# Designing a minibinder against a Clavibacter DUF4913 protein

The target is a DUF4913 domain-containing protein from Clavibacter.

Target sequence: MTDSEIPEDQEVAVDDAGTVVGGTALEPAGAGGADVDADPTVDDLFVEWVVEHCASVEYVWTEKRPSWCPEWWKHPEAVERLFALWTARTQAYANDEDLAAASSWWVYHWDHHAPILFDSRTGPFRNCNKELGHLYEVAGERTPLIDATRPPAGWARSAPSQ

Starting binder sequence: LEELLELLREFLERVRDGPADSYAAFRARFRALKARYDHHHHHDENTDRLFSFVLIVVYALFALAKRGRRISDRFLESIAEEVREYVERYAQ

Predicted complex (target, then binder):
């Protein structure tokens, strides 16, 4: 009756990584020499979260056609929103004193960012797709969509006539 | 902030072998250290950011280890060095 305690068939089989891919960003995969010189960074933790979290998404908010870009890191607004979501989620799930904090993250943070991120008509990924790749012509790298001119020298929020 | 970096080092040494126990030990001492720091250093936004940054990194590693993801020694060493450099740069 104790054969259900054999650990090798439970812990490994239910890993969220799912597949035993030796090439994960968290462990050197023994890939070519180009990876040998690149040290892992804290941003690798962020990337891993984005990949795993997006893979877990099942619900869609608009039109049942969420948009995404295979080179999502080229979209500054998306990166900033995802990073804010990651740090807020970390705080919510680390909060031992408020067991509702994780649910609040879903309701007040994820549910407000995700409809914007995945909106195929207005979202940051609207011109991209998985077959053709990153098609946002400049991706904010050369010509911003919003050209906010600078105020005159000496302007301050508390004294706008300056 | 050497105490905060020591907490991180102790967590990194144990996170792969006992992620739940190492995180619980880290969290208890982290909370106590933060409370002691707030008592002696009024409302320092840079210090609050440093504590939050360390907690974010620790929780992300705990989550990966809890799910059985392999975490190499090289990865842990690189993260520890990056966090140390961040803390030293902004702790003044």
């Amino acid at each position: 009756m104790t054969d259900s305690e054999i650990p090798e068939d439970q812990e490994v089989a239910v890993d969220d990584a799912g597949t035993v891919v030796g090439g994960t960003a968290l462990e050197p995969a023994g890939a070519g020499g180009a990876d040998v010189d690149a040290d892992p960074t804290v941003d690798d933790l962020f990337v891993e979260w984005v990949v795993e979290h997006c893979a877990s998404v099942e619900y869609v908010w608009t039109e049942k056609r969420p948009s995404w870009c295979p080179e999502w890191w080229k979209h500054p607004e998306a990166v900033e929103r995802l990073f804010a979501l990651w740090t807020a989620r970390t705080q919510a799930y680390a909060n031992d004193e408020d067991l509702a904090a994780a649910s609040s993250w879903w309701v007040y943070h994820w549910d407000h960012h995700a409809p914007i991120l995945f909106d195929s008509r207005t979202g940051p990924f609207r011109n991209c797709n998985k077959e053709l790749g990153h098609l946002y012509e400049v991706a904010g790298e050369r010509t911003p969509l919003i050209d906010a001119t600078r105020p005159p020298a000496g302007w301050a929020r508390s004294a706008p006539s300056q | 902030l050497e105490e905060l970096l020591e907490l991180l080092r102790e967590f990194l040494e144990r996170v792969r072998d006992g992620p739940a126990d190492s995180y619980a030990a880290f969290r208890a001492r982290f909370r106590a250290l933060k409370a002691r720091y707030d008592h002696h250093h009024h409302h320092d936004e840079n210090t609050d950011r440093l504590f939050s940054f360390v907690l974010i990194v620790v929780y992300a590693l705990f989550a990966l280890a809890k799910r059985g993801r392999r975490i190499s020694d090289r990865f842990l060493e690189s993260i520890a060095e990056e966090v140390r450099e961040y803390v030293e740069r902004y702790a003044q």

All structures and outcomes here are computed: a prediction decides each comparison, and nothing is measured in an assay.

## Round 1: R69K and F75Y

Problem: Do the binder mutations R69K and F75Y reduce predicted binding to the target?

Solution: Yes, they reduce it. Lysine keeps the positive charge at loop position 69, while tyrosine adds a hydroxyl to the ring at position 75 in helix 4. Neither the starting binder nor the variant docks convincingly, so contacts cannot explain the drop. The starting design stays.

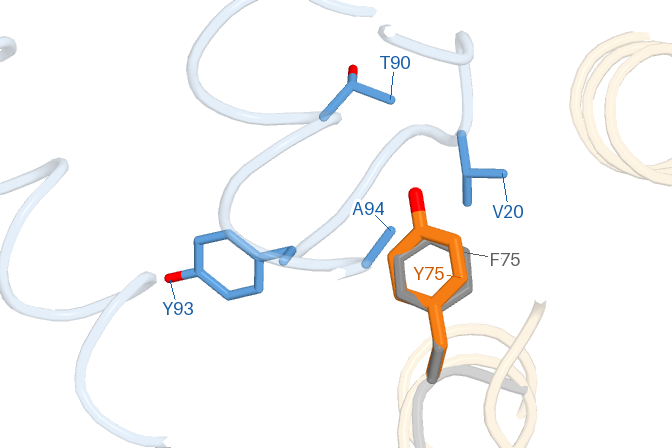
F75Y near target Val20, Thr90, Tyr93 and Ala94, with the old binder laid onto the new pose; close-ups show the old side chain in gray, the new in orange and target residues in blue. In every panel, a dashed line is a polar contact in that particular model; the discussion ignores those that don't recur across predictions.

## Round 2: R69Y and F75W

Problem: What are R69Y and F75W likely to do to binding?

Solution: They are predicted to diminish it. The binder's loop trades a charge for an aromatic ring, and helix 4 receives a larger ring. There is still no reliable pose to interpret, and neither mutation is kept.

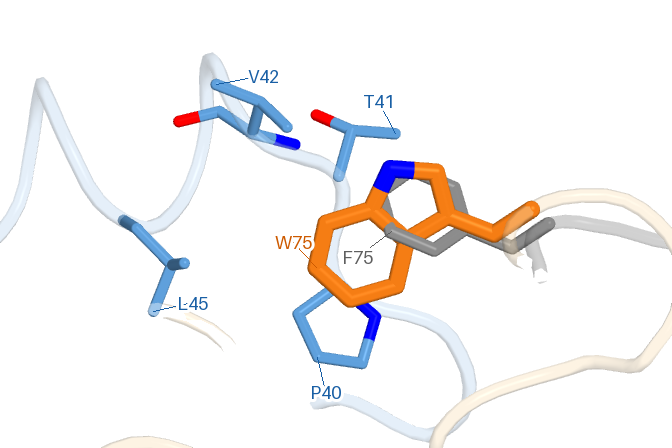
F75W near target Pro40, Thr41, Val42 and Leu45, with the old binder laid onto the new pose.

## Round 3: R27A and R69Q

Problem: Do R27A and R69Q weaken or strengthen the modelled association with the target?

Solution: They weaken it. Each removes a positive charge from the binder, in helix 2 and the loop respectively. That might reduce attraction to this acidic target, but with the binder's placement uncertain, this is only a guess. The starting design stands.

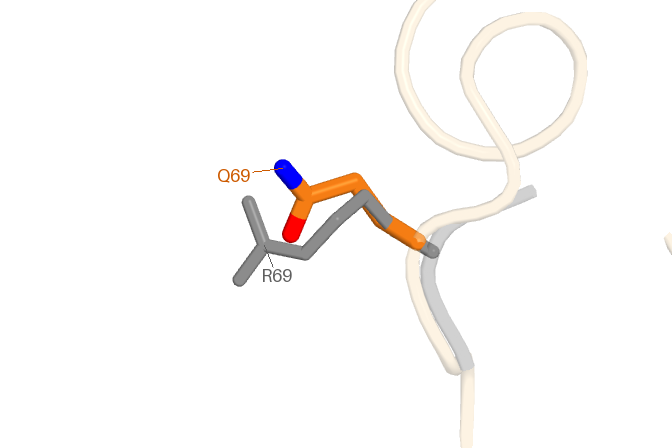
R69Q, with the old binder laid onto the new pose and no target residue close enough to draw.

## Round 4: Y23F and S52G

Problem: Describe the change in predicted affinity resulting from Y23F and S52G.

Solution: Predicted affinity falls. The binder loses a hydroxyl in helix 2 and gains a glycine in helix 3. Glycine tends to loosen helices, though no trustworthy pose is available to explain the result. Both mutations are dropped.

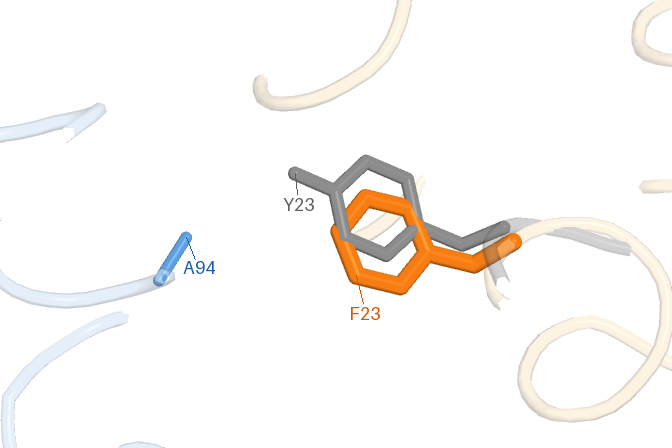
Y23F near target Ala94, with the old binder laid onto the new pose.

## Round 5: R31H and R70P

Problem: Can the variant with R31H and R70P out-bind the starting design in the prediction?

Solution: Yes, it can, by a wide margin. The binder now adopts a well-defined pose. Its Pro70, in the loop, rests against target Ala25, while His31 in helix 2 makes no consistent contact.

Proline restricts the backbone and may hold the loop in a shape that suits the target, but its effect cannot be separated from that of R31H. Both carry forward in the best design so far.

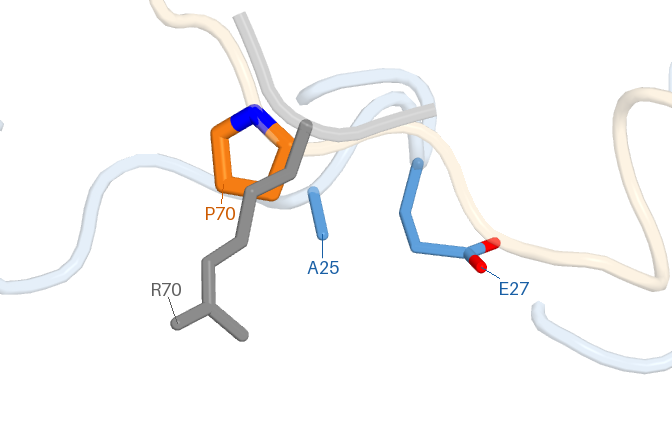
R70P with target Ala25 and Glu27.

## Round 6: I71V and E82V

Problem: Does the variant with I71V and E82V retain less predicted affinity than the best design so far?

Solution: Yes, far less. Beforehand, binder Ile71 in the loop only grazes target Leu26, whereas binder Glu82 in helix 4 lies against target Thr41 and Val42 and hydrogen-bonds to the Val42 backbone. A valine side chain cannot form that bond, which may help explain why the variant has no dependable pose. The pair is discarded.

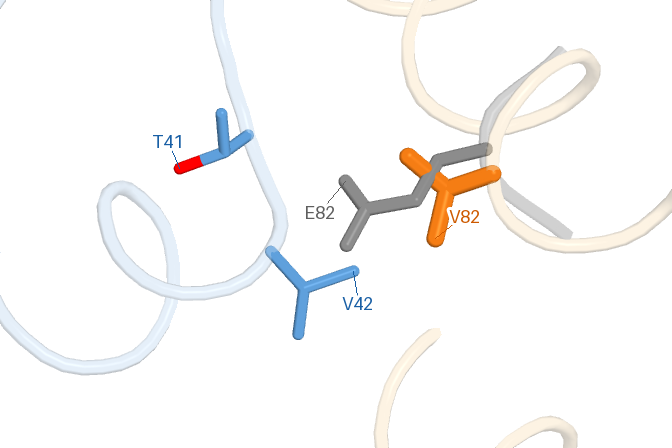
E82V near target Thr41 and Val42, with the variant laid onto the earlier pose.

## Round 7: E82Q and A91L

Problem: Do E82Q and A91L reduce predicted binding?

Solution: Yes, they reduce it. Binder Gln82 still touches target Thr41 and bonds to the Val42 backbone, and it adds a bond to the Pro40 backbone. It gives up glutamate's charge and its packing against Val42. Farther along helix 4, position 91 makes no lasting contact as either alanine or leucine. An added hydrogen bond is evidently no guarantee of improvement, and neither mutation is kept.

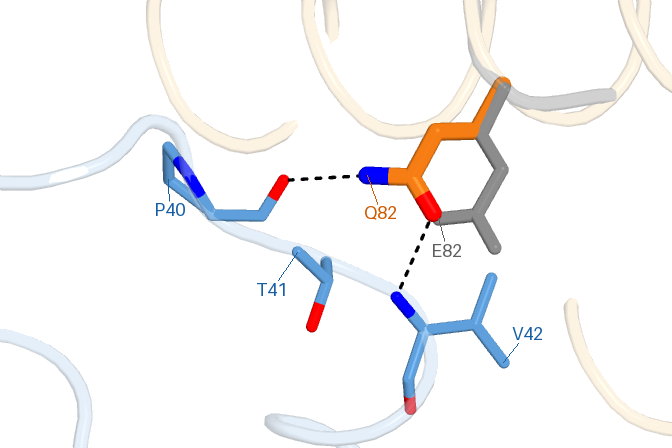
E82Q with target Pro40, Thr41 and Val42, the old binder laid onto the new pose.

## Round 8: F53L and E82D

Problem: What are F53L and E82D likely to do to binding?

Solution: They are expected to diminish it. In binder helix 3, Leu53 touches target Val42 as phenylalanine does. The shorter Asp82 keeps the contact with target Thr41 and the bond to the Val42 backbone, but no longer packs against Val42.

Elsewhere, binder Val57 gains contact with target Leu45, while binder Arg69, Phe75 and Ile79 lose their links to the target's Thr24 backbone, Asp44 and Val42, respectively. The smaller side chains may disturb the wider fit. Both are rejected.

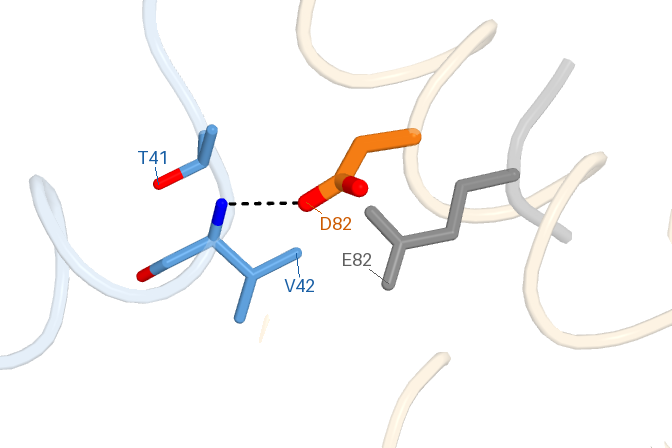
E82D with target Thr41 and Val42.

## Round 9: Y59D and F75R

Problem: Do Y59D and F75R weaken or strengthen the computed association?

Solution: They weaken it greatly. In the best design so far, Tyr59 in helix 3 lies against target Thr90 and Tyr93, and Phe75 nestles among target Leu26, Pro40, Asp44 and Leu45. With both rings replaced, the binder no longer docks reliably. Burying charges is costly, and these partly nonpolar patches probably suit the rings better. Both rings stay.

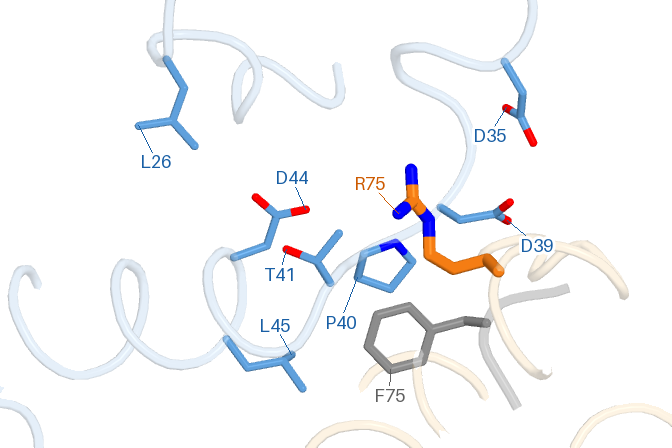
F75R among target residues including Leu26, Pro40, Asp44 and Leu45.

## Round 10: S52L and A60V

Problem: Describe the change in predicted affinity resulting from S52L and A60V.

Solution: Predicted affinity falls sharply. Before these helix 3 mutations, binder Ser52 just brushes target Gln91, and binder Ala60 sits against target Leu45. Afterward, the pose is uncertain. Both replacements are bulkier, and valine branches close to the backbone, so crowding at either site is plausible. Neither carries forward.

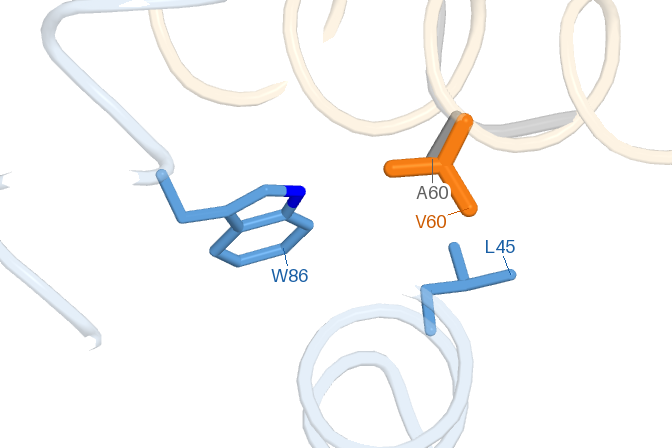
A60V near target Leu45 and Trp86, with the variant laid onto the earlier pose.

## Round 11: R74G and F75Y

Problem: Can the variant with R74G and F75Y out-bind the best design so far?

Solution: No, it is predicted to fall far short. Binder Arg74 in helix 4 forms a salt bridge with target Asp39 and a hydrogen bond to the Ala38 backbone. Glycine removes that side chain, while Tyr75 brings a hydroxyl to the largely nonpolar site that Phe75 fills. Either could account for the loss of a clear pose, and both are dropped.

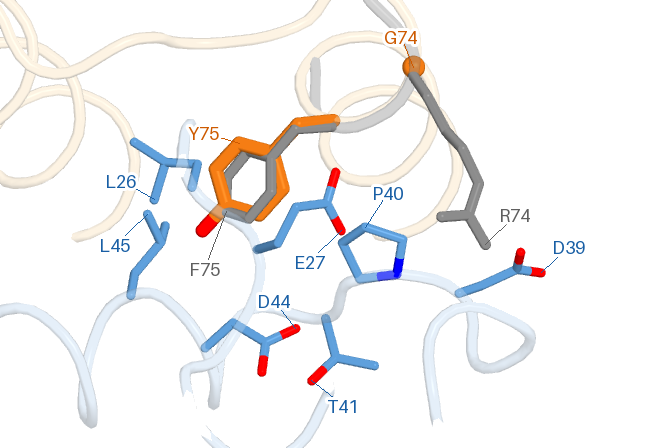
R74G and F75Y near target Asp39, Pro40, Asp44 and Leu45, with the variant laid onto the earlier pose.

## Round 12: L64E and P70N

Problem: Does the variant with L64E and P70N retain less predicted affinity than the best design so far?

Solution: Yes, much less. Binder Leu64 in helix 3 rests against target Glu48, so a glutamate there would bring like charges together. Asparagine replaces the rigid proline that touches target Ala25. Repulsion, a looser loop or both may explain why the variant cannot be placed with confidence. It is set aside.

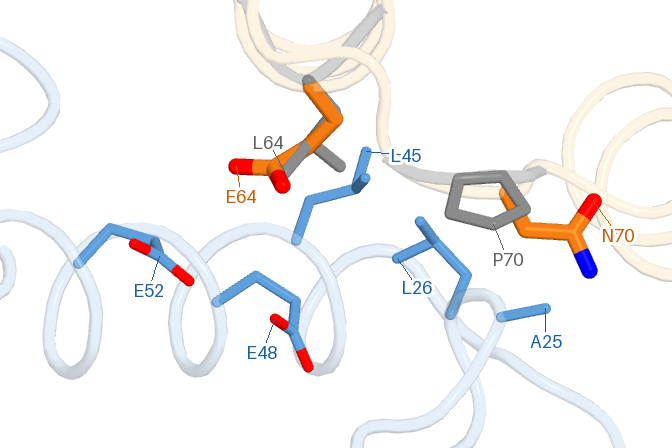
L64E and P70N near target Ala25, Leu26, Leu45, Glu48 and Glu52, with the variant laid onto the earlier pose.

## Round 13: I56L and A60S

Problem: Do I56L and A60S reduce predicted binding?

Solution: No, they increase it. In binder helix 3, Leu56 covers the same target residues as isoleucine: Trp86, Thr87 and Thr90. Binder Ser60 preserves alanine's contact with target Leu45 and adds a hydrogen bond to Trp86.

Serine offers a polar partner with little extra bulk, which may suit this spot better than the valine of round 10. Leucine's different shape could also contribute. Both mutations join the best design so far.

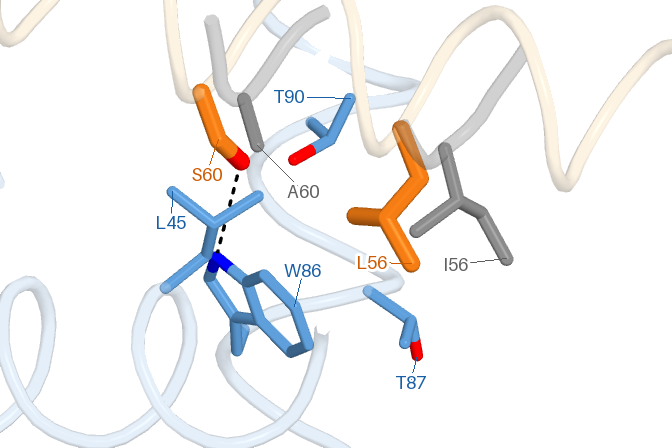
I56L and A60S with target Leu45, Trp86, Thr87 and Thr90.

## Round 14: F53K and I79V

Problem: What are F53K and I79V likely to do to binding?

Solution: They are predicted to diminish it severely. Binder Phe53 in helix 3 and Ile79 in helix 4 both meet target Val42, and Ile79 also touches Thr41. The variant has no settled pose. A charged lysine is probably a poor neighbor for the nonpolar Val42, although the shortening at position 79 is not tested separately. The pair is not kept.

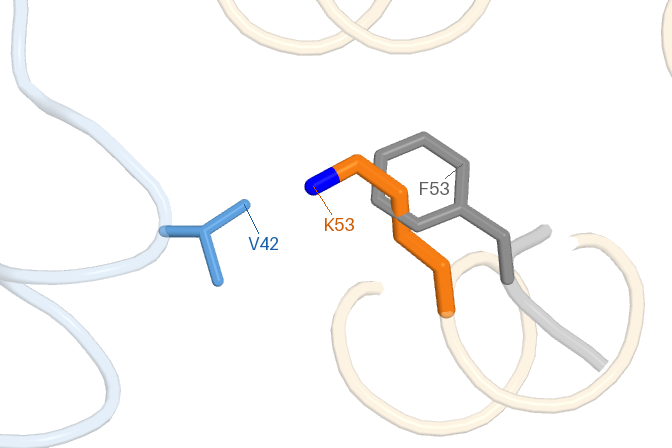
F53K with target Val42.

## Round 15: A63Y and P70Y

Problem: Do A63Y and P70Y weaken or strengthen the modelled association?

Solution: They weaken it. Binder Ala63 in helix 3 has no regular partner, whereas Tyr63 reaches target Trp49. Tyr70 touches target Ala25 as proline does. The pose shifts, and binder Arg69 comes against target Glu52. These gains do not explain the decline, though losing proline's rigidity might. The best design so far is unchanged.

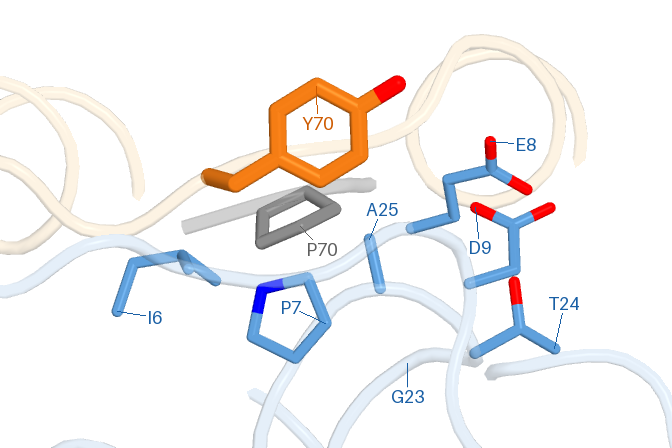
P70Y with target Ile6 through Asp9 and Gly23 through Ala25.

## Round 16: G18A and I79V

Problem: Describe the change in predicted affinity resulting from G18A and I79V.

Solution: Predicted affinity falls. Binder loop position 18 makes no stable contact before or after. Val79, a carbon shorter than isoleucine, now only skims target Thr41 and Val42. Binder Ser78 loses its hydrogen bond to the target's Pro40 backbone, although binder Val57 gains contact with target Leu45. Looser packing along helix 4 is a plausible cause, but G18A may matter too. Both are dropped.

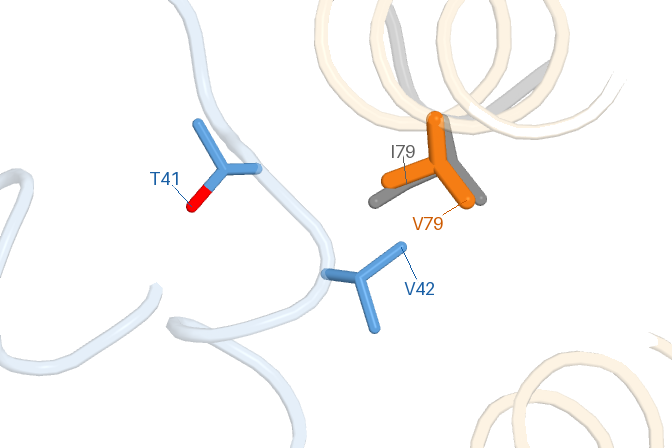
I79V with target Thr41 and Val42.

## Round 17: L61F and I79V

Problem: Can the variant with L61F and I79V out-bind the best design so far?

Solution: Yes, it is predicted to. In binder helix 3, Phe61 takes over leucine's contact with target Leu45. The pose shifts, and Val79 now sits properly against target Thr41 and Val42, even though binder Ser78 again loses its bond to target Pro40.

Since I79V also appears in two losing variants, its effect may depend on its neighbors: the larger ring at 61 could reseat the binder so that valine fits. Both mutations are kept.

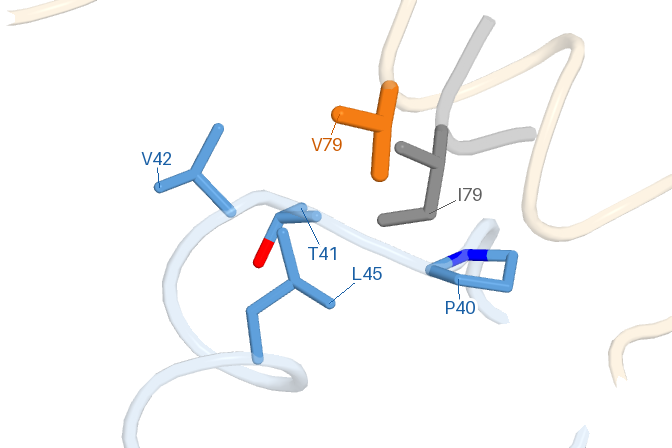
I79V with target Pro40, Thr41, Val42 and Leu45.

## The overall best design

The round 17 design carries R31H, I56L, A60S, L61F, R70P and I79V. Its interface is confidently modelled, and its predicted binding is far better than that of the starting binder.

Final binder sequence: LEELLELLREFLERVRDGPADSYAAFRARFHALKARYDHHHHHDENTDRLFSFVLLVVYSFFALAKRGRPISDRFLESVAEEVREYVERYAQ

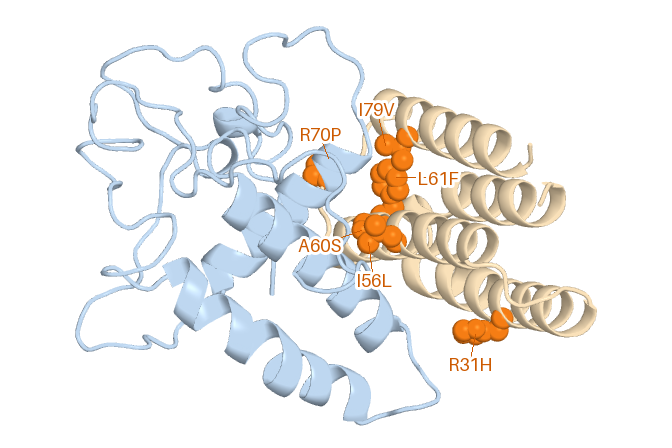
The whole final complex, with the target in pale blue, the binder in pale orange and side chains that differ from the start as orange spheres.

## What this target wants from a binder

The predictions favor a largely nonpolar face on binder helices 3 and 4. Binder Phe53, Val57 and Val79 gather around target Val42, while Phe61 and Phe75 cover target Leu45, and Phe75 and Ser78 meet target Pro40. Binder Leu55, Leu56 and Tyr59 line the target helix from Trp86 to Ala94. Position 60 appears to suit a small side chain, with serine able to hydrogen-bond to target Trp86.

Around this face, the predictions favor arginines opposite the target's acids: binder Arg27 pairs with Asp96, Arg69 with Glu48 and Glu52, and Arg74 with Asp39. They also favor uncharged Leu64 beside target Glu48, and Glu82 reaching the target's Val42 backbone; variants with valine, glutamine or aspartate at 82 all fare worse. Binder Pro70 may help by shaping the loop, although it is not among the final contacts.

Because the mutations come in pairs, lessons about single positions remain inferences. The predictions argue against charges at binder positions 53, 59 and 75, an acid at 64, added bulk at 52 and 60 together, and giving up Pro70 or Arg74.